Engineer: The target is dUTP diphosphatase from Spiroplasma.

Target sequence: MLKPEILHFLAQQQRRLDDFIYKKKNIKFDSTISNKKIIAFFVELGEFINEEKSFKFWSQKPSSERSVLLEEYIDGIHFIVSIGNEVGYNFLEYPAATFNKNLSIEIIYFNIIQSLASYILDKTVFNYQNLLRDFLTISQAFDFTEEEIIGAYNKKNKINFNRQEENY

Starting binder: QTPAEREENARALVKVLMRMLKYILRKMDEGEDPEEVEEERQIFKELLRDLIEEYADDPPLVEVLKEILAAV

In silico complex, binder last:
Amino acid sequence: MLKPEILHFLAQQQRRLDDFIYKKKNIKFDSTISNKKIIAFFVELGEFINEEKSFKFWSQKPSSERSVLLEEYIDGIHFIVSIGNEVGYNFLEYPAATFNKNLSIEIIYFNIIQSLASYILDKTVFNYQNLLRDFLTISQAFDFTEEEIIGAYNKKNKINFNRQEENY
Amino acid sequence: QTPAEREENARALVKVLMRMLKYILRKMDEGEDPEEVEEERQIFKELLRDLIEEYADDPPLVEVLKEILAAV
Repeated sequence: MLKPEILHFLAQQQRRLDDFIYKKKNIKFDSTISNKKIIAFFVELGEFINEEKSFKFWSQKPSSERSVLLEEYIDGIHFIVSIGNEVGYNFLEYPAATFNKNLSIEIIYFNIIQSLASYILDKTVFNYQNLLRDFLTISQAFDFTEEEIIGAYNKKNKINFNRQEENY
Repeated sequence: QTPAEREENARALVKVLMRMLKYILRKMDEGEDPEEVEEERQIFKELLRDLIEEYADDPPLVEVLKEILAAV
């Protein structure tokens, strides 16, 4: 499970990127932007699931390569951390979580969907923490190391900054 | 931020950066995809330079950041 200092680091980098985007695009933050981030997170969760492929009971195709899964996971991390910053979540206070190795991947996905729905209905720090915990379970289920996550995040963050600087 | 909170945040930051340093150096030593590792190294160096500028008002932290930058 990702440690609080890792989450705090990602949150700090995400805040720098988000602030840059808001300034560059002359965006005023409001509830519309908040809802769009939640929708984007949901889309990225779906893209991870689609590359993971276990739900496709009609197919014998294996999951996509680890690097593809990690990339889709990082896209989700980007949005969930951005949402946490928005709700004022203190990532250094993230509690240690026990990963249950007996959870099926379907239960992991269902838990995320349920906690996402709860957060949408009531955007509290408590409901955010439950959503974050449930989404971070994916990293344990696929043995994504903290180093892999930080490295992939930093690479994606650099790409995101470059794209914004190159926009007209 | 209290002085205690500022020091806790700095310790957390350094811990993460030290782990990234070790990870990059290991990949270099093991000869993993050298083009991709070089890109990762340069991205990490840019991050360190940005952090040095951001924390310019904290000389002890800046010294640690510069040591990490020199090591990567």

Analyst: All structures and binding outcomes here are computational predictions, and none comes from an assay.

Engineer: For the first trial, is the binder's R19->H/E36->Q stronger, weaker or unchanged?

Analyst: Weaker, as predicted, with no reliable pose. R19, on helix 1, forms salt bridges with target E146 and E147, which a shorter, mostly neutral histidine probably cannot replace. E36 has no lasting target contact. The starting design remains the reference.

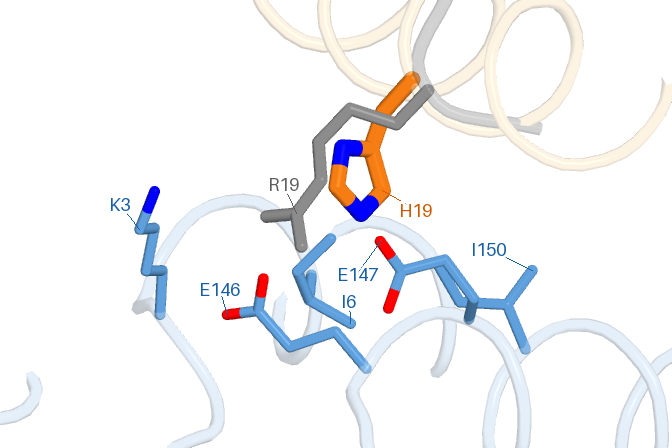
R19->H near target E146 and E147, with the old side chain gray, the new one orange and target residues blue. Here and below, any dashes link polar atoms that lie close in one sampled model; the description keeps to bonds found in a majority of the models.

Engineer: Does Q1->M/A12->I/E46->D weaken or strengthen the association?

Analyst: It greatly strengthens the predicted association and becomes the reference. On helix 1, A12 only grazes target E5 and L92, whereas the larger isoleucine nestles against both and H8, plausibly filling a gap. Binder R11 also gains a salt bridge to target E5. D46, on helix 2, keeps its bridge to target K158, and loop position 1 stays uninvolved. No substitution can take sole credit.

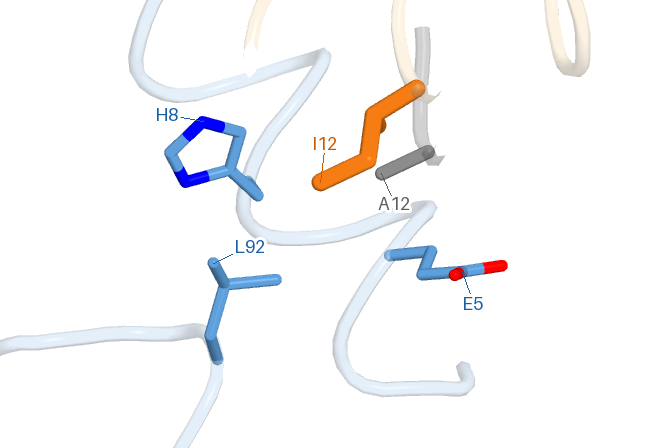
A12->I beside target E5, H8 and L92.

Engineer: Would K15->R/L51->Y hurt the binder's grip?

Analyst: Yes, predicted binding weakens. R15 keeps lysine's salt bridge to target E5 but loses its packing there. Y51 trades leucine's contact with target R16 for packing and a hydrogen bond at Q13. Binder R11's bridge and some helix 1 packing also disappear, perhaps outweighing that gain.

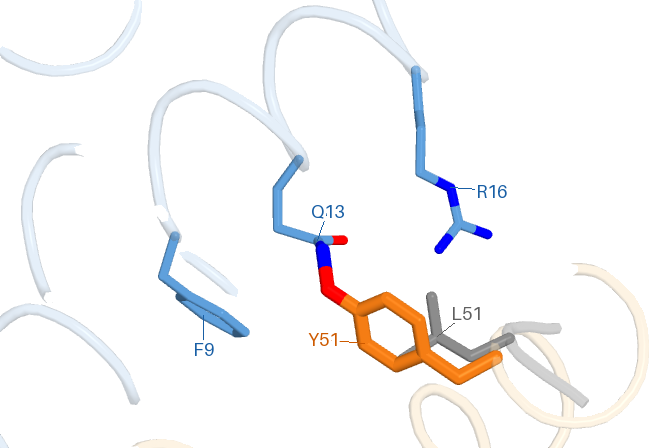
L51->Y near target F9, Q13 and R16.

Engineer: How would M20->Q/E36->A change the interaction?

Analyst: It should strengthen it, and this becomes the reference. Like methionine, Q20 lies against target I150, but its amide adds a hydrogen bond to the target's E147 backbone. Binder V16 also reaches target I150. Position 36 remains out of contact, so Q20 is the likelier cause.

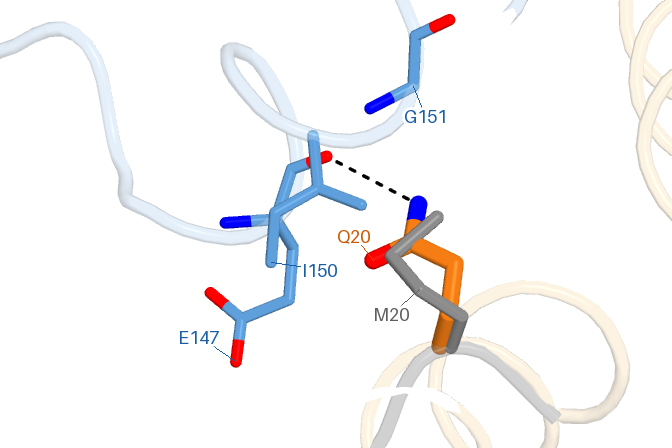
M20->Q beside target E147, I150 and G151.

Engineer: Briefly, what does N9->S/L51->Q do to binding?

Analyst: It leaves predicted binding about as is, so the reference stands. Serine preserves asparagine's hydrogen bond to target H8. Q51 exchanges packing on target R16 for a hydrogen bond to Q13, possibly an even trade.

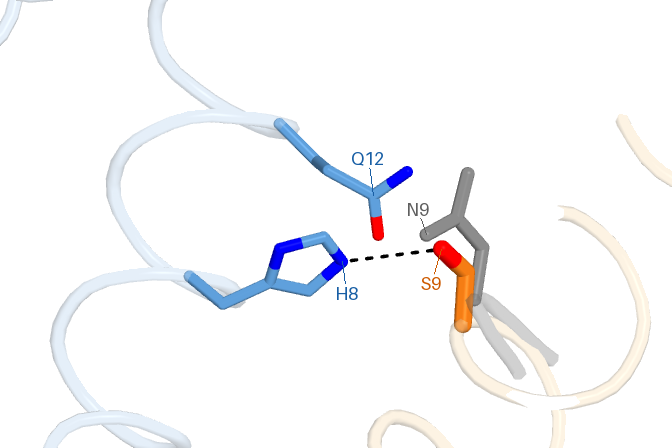
N9->S near target H8 and Q12.

Engineer: Where does N9->L/K15->H/R19->I fall: stronger, weaker or unchanged?

Analyst: Much weaker, by prediction. L9 touches target H8 without hydrogen bonding, H15 loses target E5, and I19 rests against target E147 with no charge to offer. Binder R11's bridge goes too, so these acidic patches probably lack the partners they need.

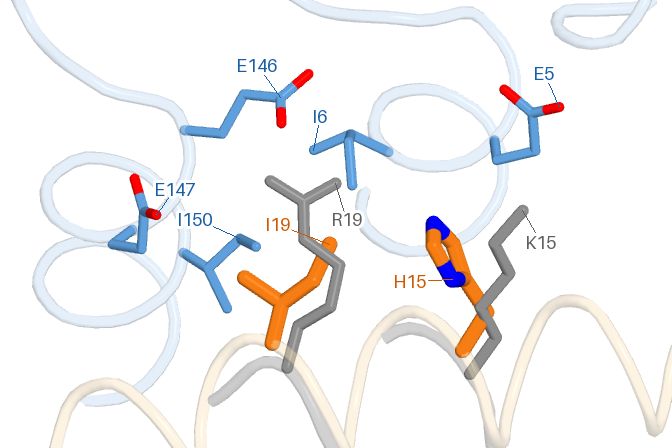
R19->I and K15->H near target E5, E146 and E147.

Engineer: Does N9->L/L17->E/R19->K loosen or tighten the association?

Analyst: It loosens it sharply in the prediction, leaving no dependable pose. Lysine keeps position 19 positive, but L9 cannot hydrogen bond to target H8, and E17 puts a charge where leucine meets the target's F9 ring. Burying that charge could be costly, though the effects cannot be separated.

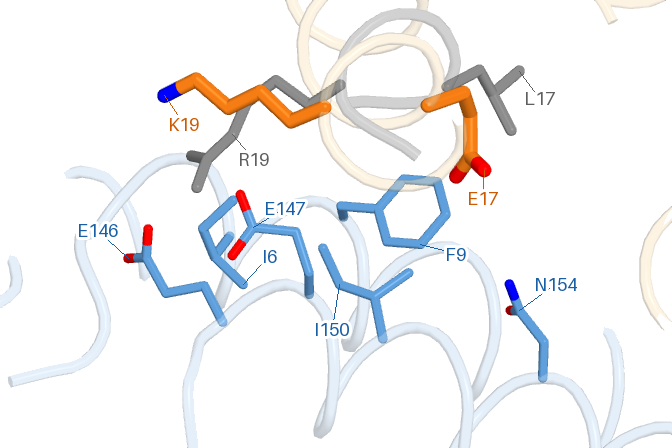
R19->K and L17->E, laid onto the reference pose, near target F9, E146 and E147.

Engineer: Would Q20->E/Y23->N hurt the grip?

Analyst: Yes, predicted binding falls steeply, and the pose is uncertain. Glutamate lacks glutamine's hydrogen bond donor and brings negative charge toward target E147. Asparagine removes the ring that Y23 lays against that same residue. Either could contribute.

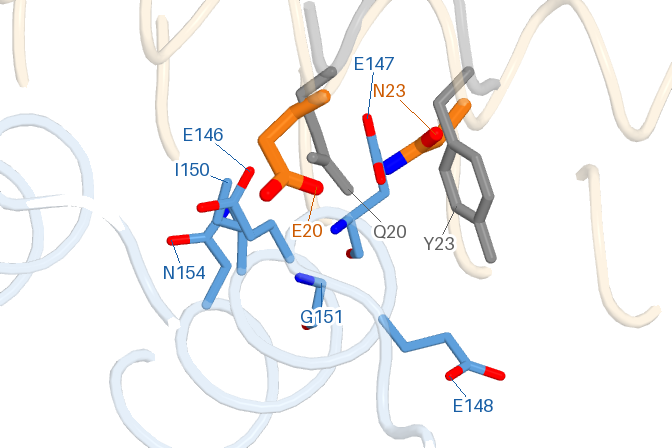
Q20->E and Y23->N, laid onto the reference pose, near target E147 and I150.

Engineer: How would E39->A/I43->Q/E54->Q alter the interaction?

Analyst: It is expected to weaken it. On helix 2, A39 loses the salt bridge to target K155, Q43 retains contact with K155 but not N154, and Q54 reduces a bridge with target R16 to a hydrogen bond. Binder D50 takes over target K158 from D46. This basic surface seems to prefer acidic partners.

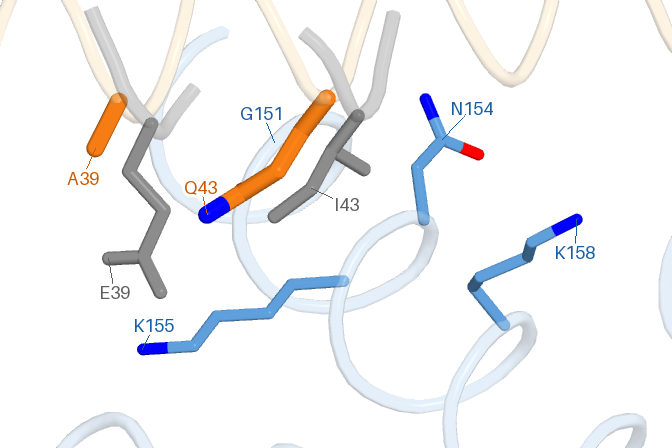
I43->Q and E39->A near target N154, K155 and K158.

Engineer: How does R19->V/L51->K/E54->K affect binding?

Analyst: It severely erodes predicted binding. V19 touches target E147 but forfeits arginine's salt bridges. K51 hydrogen bonds to target Q13 yet sits near the positive R16, while K54 loses R16 altogether. Charge matching apparently suffers on both helices.

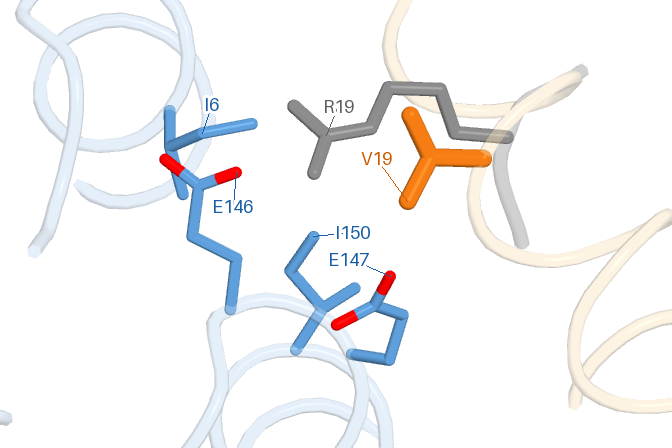
R19->V near target E146, E147 and I150.

Engineer: Is Q20->F/I43->W a stronger binder, a weaker one, or no change?

Analyst: Essentially no predicted change, so the reference stays. F20 gives up the backbone hydrogen bond and covers target I150 and G151. W43 leaves target N154 and spans K155, K158 and I159. Binder D46 and E54 lose their bridges while D50 gains one, so the extra packing may just offset polar losses.

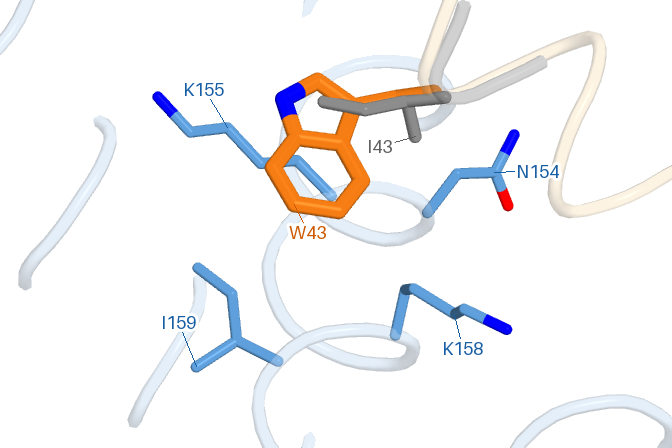
I43->W beside target N154, K155, K158 and I159.

Engineer: Does N9->E/I12->L/D46->E weaken or strengthen the association?

Analyst: It weakens it, according to the prediction. E9 keeps the hydrogen bond to target H8 and adds one to Q12. However, L12 holds only target L92, losing E5 and H8, and E46 merely brushes target K158. Isoleucine's branching and aspartate's shorter reach may fit better here.

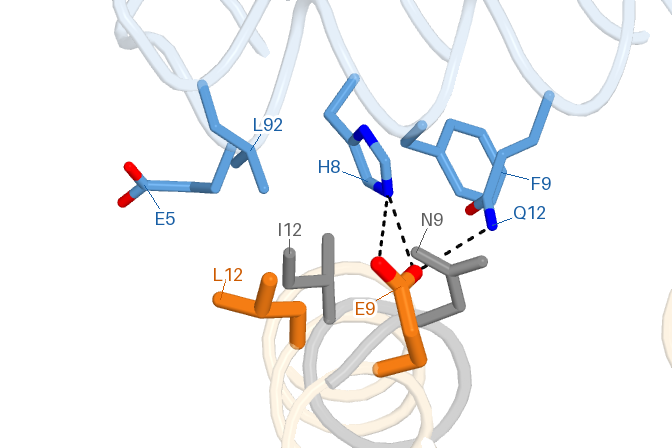
I12->L and N9->E near target E5, H8, Q12 and L92.

Engineer: Would E8->K/R19->P/E40->D harm the grip?

Analyst: Yes, the modelled loss is large. P19 abandons the bridges to target E146 and E147, and proline may distort helix 1. Position 8 skims target L92 either way, and D40 loses only a faint contact with target G151, making proline the main suspect.

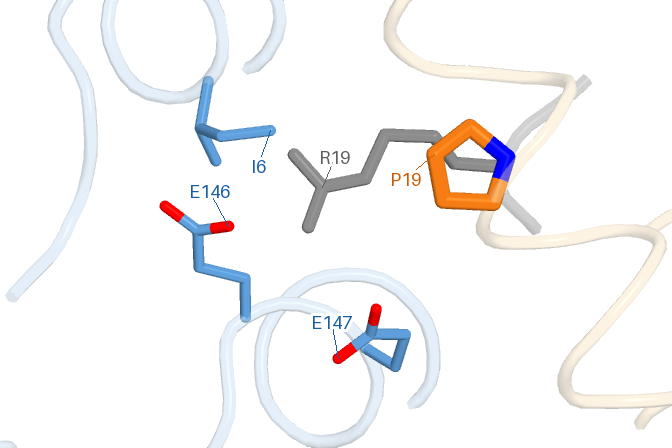
R19->P near target I6, E146 and E147.

Engineer: How would V16->A/L17->F/L47->Y change the interaction?

Analyst: It would weaken it greatly, as modelled. Y47 turns leucine's marginal contacts into hydrogen bonds with target Q13, R16 and N157, and F17 still meets target F9. But A16 loses target I6 and I150, and binder Q20 loses its hydrogen bond. New polar contacts apparently cannot compensate for disturbed central packing.

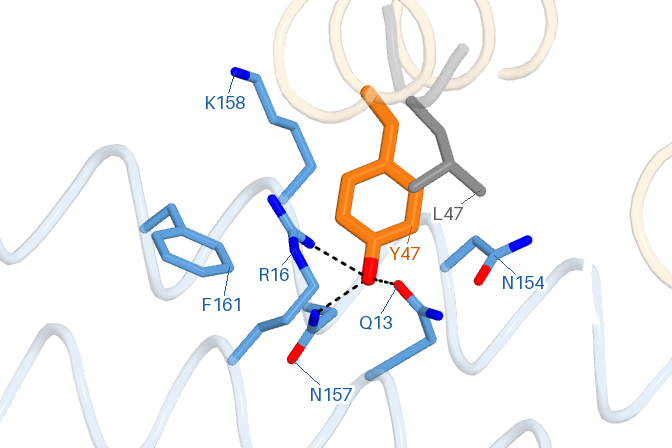
L47->Y near target Q13, R16, N154 and N157.

Engineer: What, briefly, does V37->T/E63->A do?

Analyst: It erodes predicted binding. Neither position, on helices 2 and 3 respectively, steadily touches the target before or after, so contacts do not explain the result.

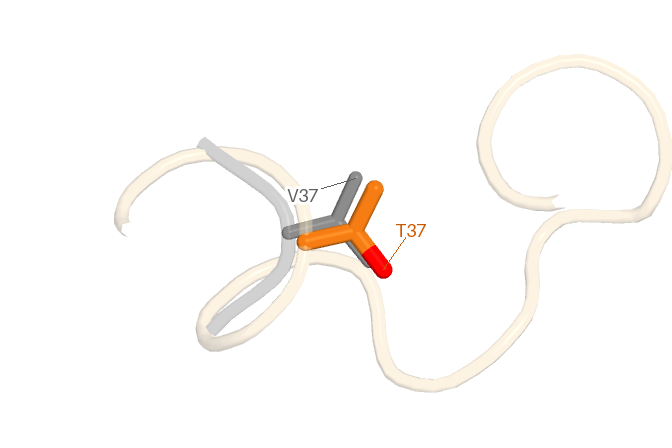
V37->T, with no target residue close enough to draw.

Engineer: Which bin suits F44->L/V64->A: stronger, weaker or no change?

Analyst: Stronger, by prediction, making it the reference. F44 on helix 2 only grazes target N154, L44 makes no lasting contact, and position 64 on helix 3 makes none either way. The binder's helices might settle differently, but contacts give no explanation.

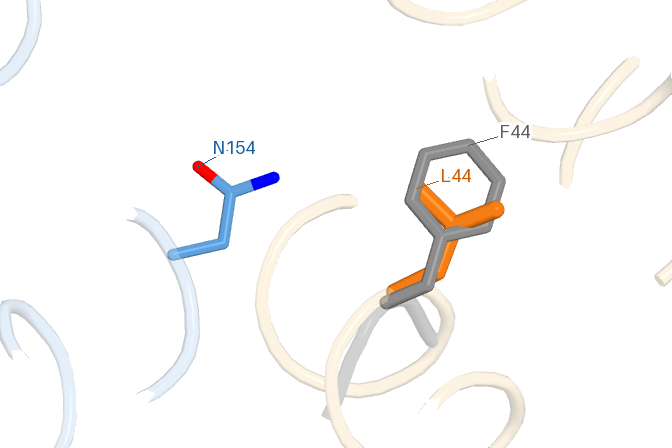
F44->L near target N154.

Engineer: Which design is best overall?

Analyst: That one, carrying Q1->M/A12->I/M20->Q/E36->A/F44->L/E46->D/V64->A. It is predicted to bind far better than the start, with a confidently modelled interface.

Final binder: MTPAEREENARILVKVLMRQLKYILRKMDEGEDPEAVEEERQILKDLLRDLIEEYADDPPLVEALKEILAAV

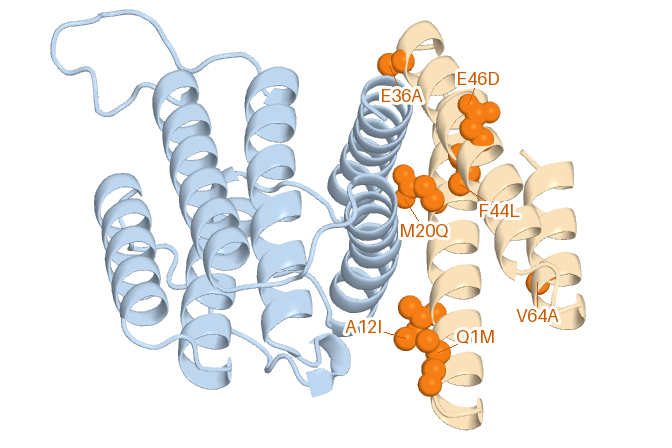
The whole final complex, with the target pale blue, the binder pale orange and side chains differing from the start as orange spheres.

Engineer: What does this target want from a binder?

Analyst: The predictions favor a nonpolar center edged with matched charges, though every trial combines substitutions, so individual roles are inferred. On helix 1, they favor isoleucine at 12 against target E5, H8 and L92, with L13, V16 and L17 around target F9. Binder R11 and K15 pair with target E5, and R19 with target E146 and E147. Q20 and Y23 also engage target E147, while a small polar residue at 9 suits target H8.

On helix 2, they favor acidic E39, D46 and E54 facing target K155, K158 and R16 respectively, with nonpolar I43 and L51 alongside. Positions 20 and 43 can accept aromatics together, without gain. The predictions argue against replacing R19, shrinking V16, placing acids at 17 or 20, or bringing positive charge toward target R16.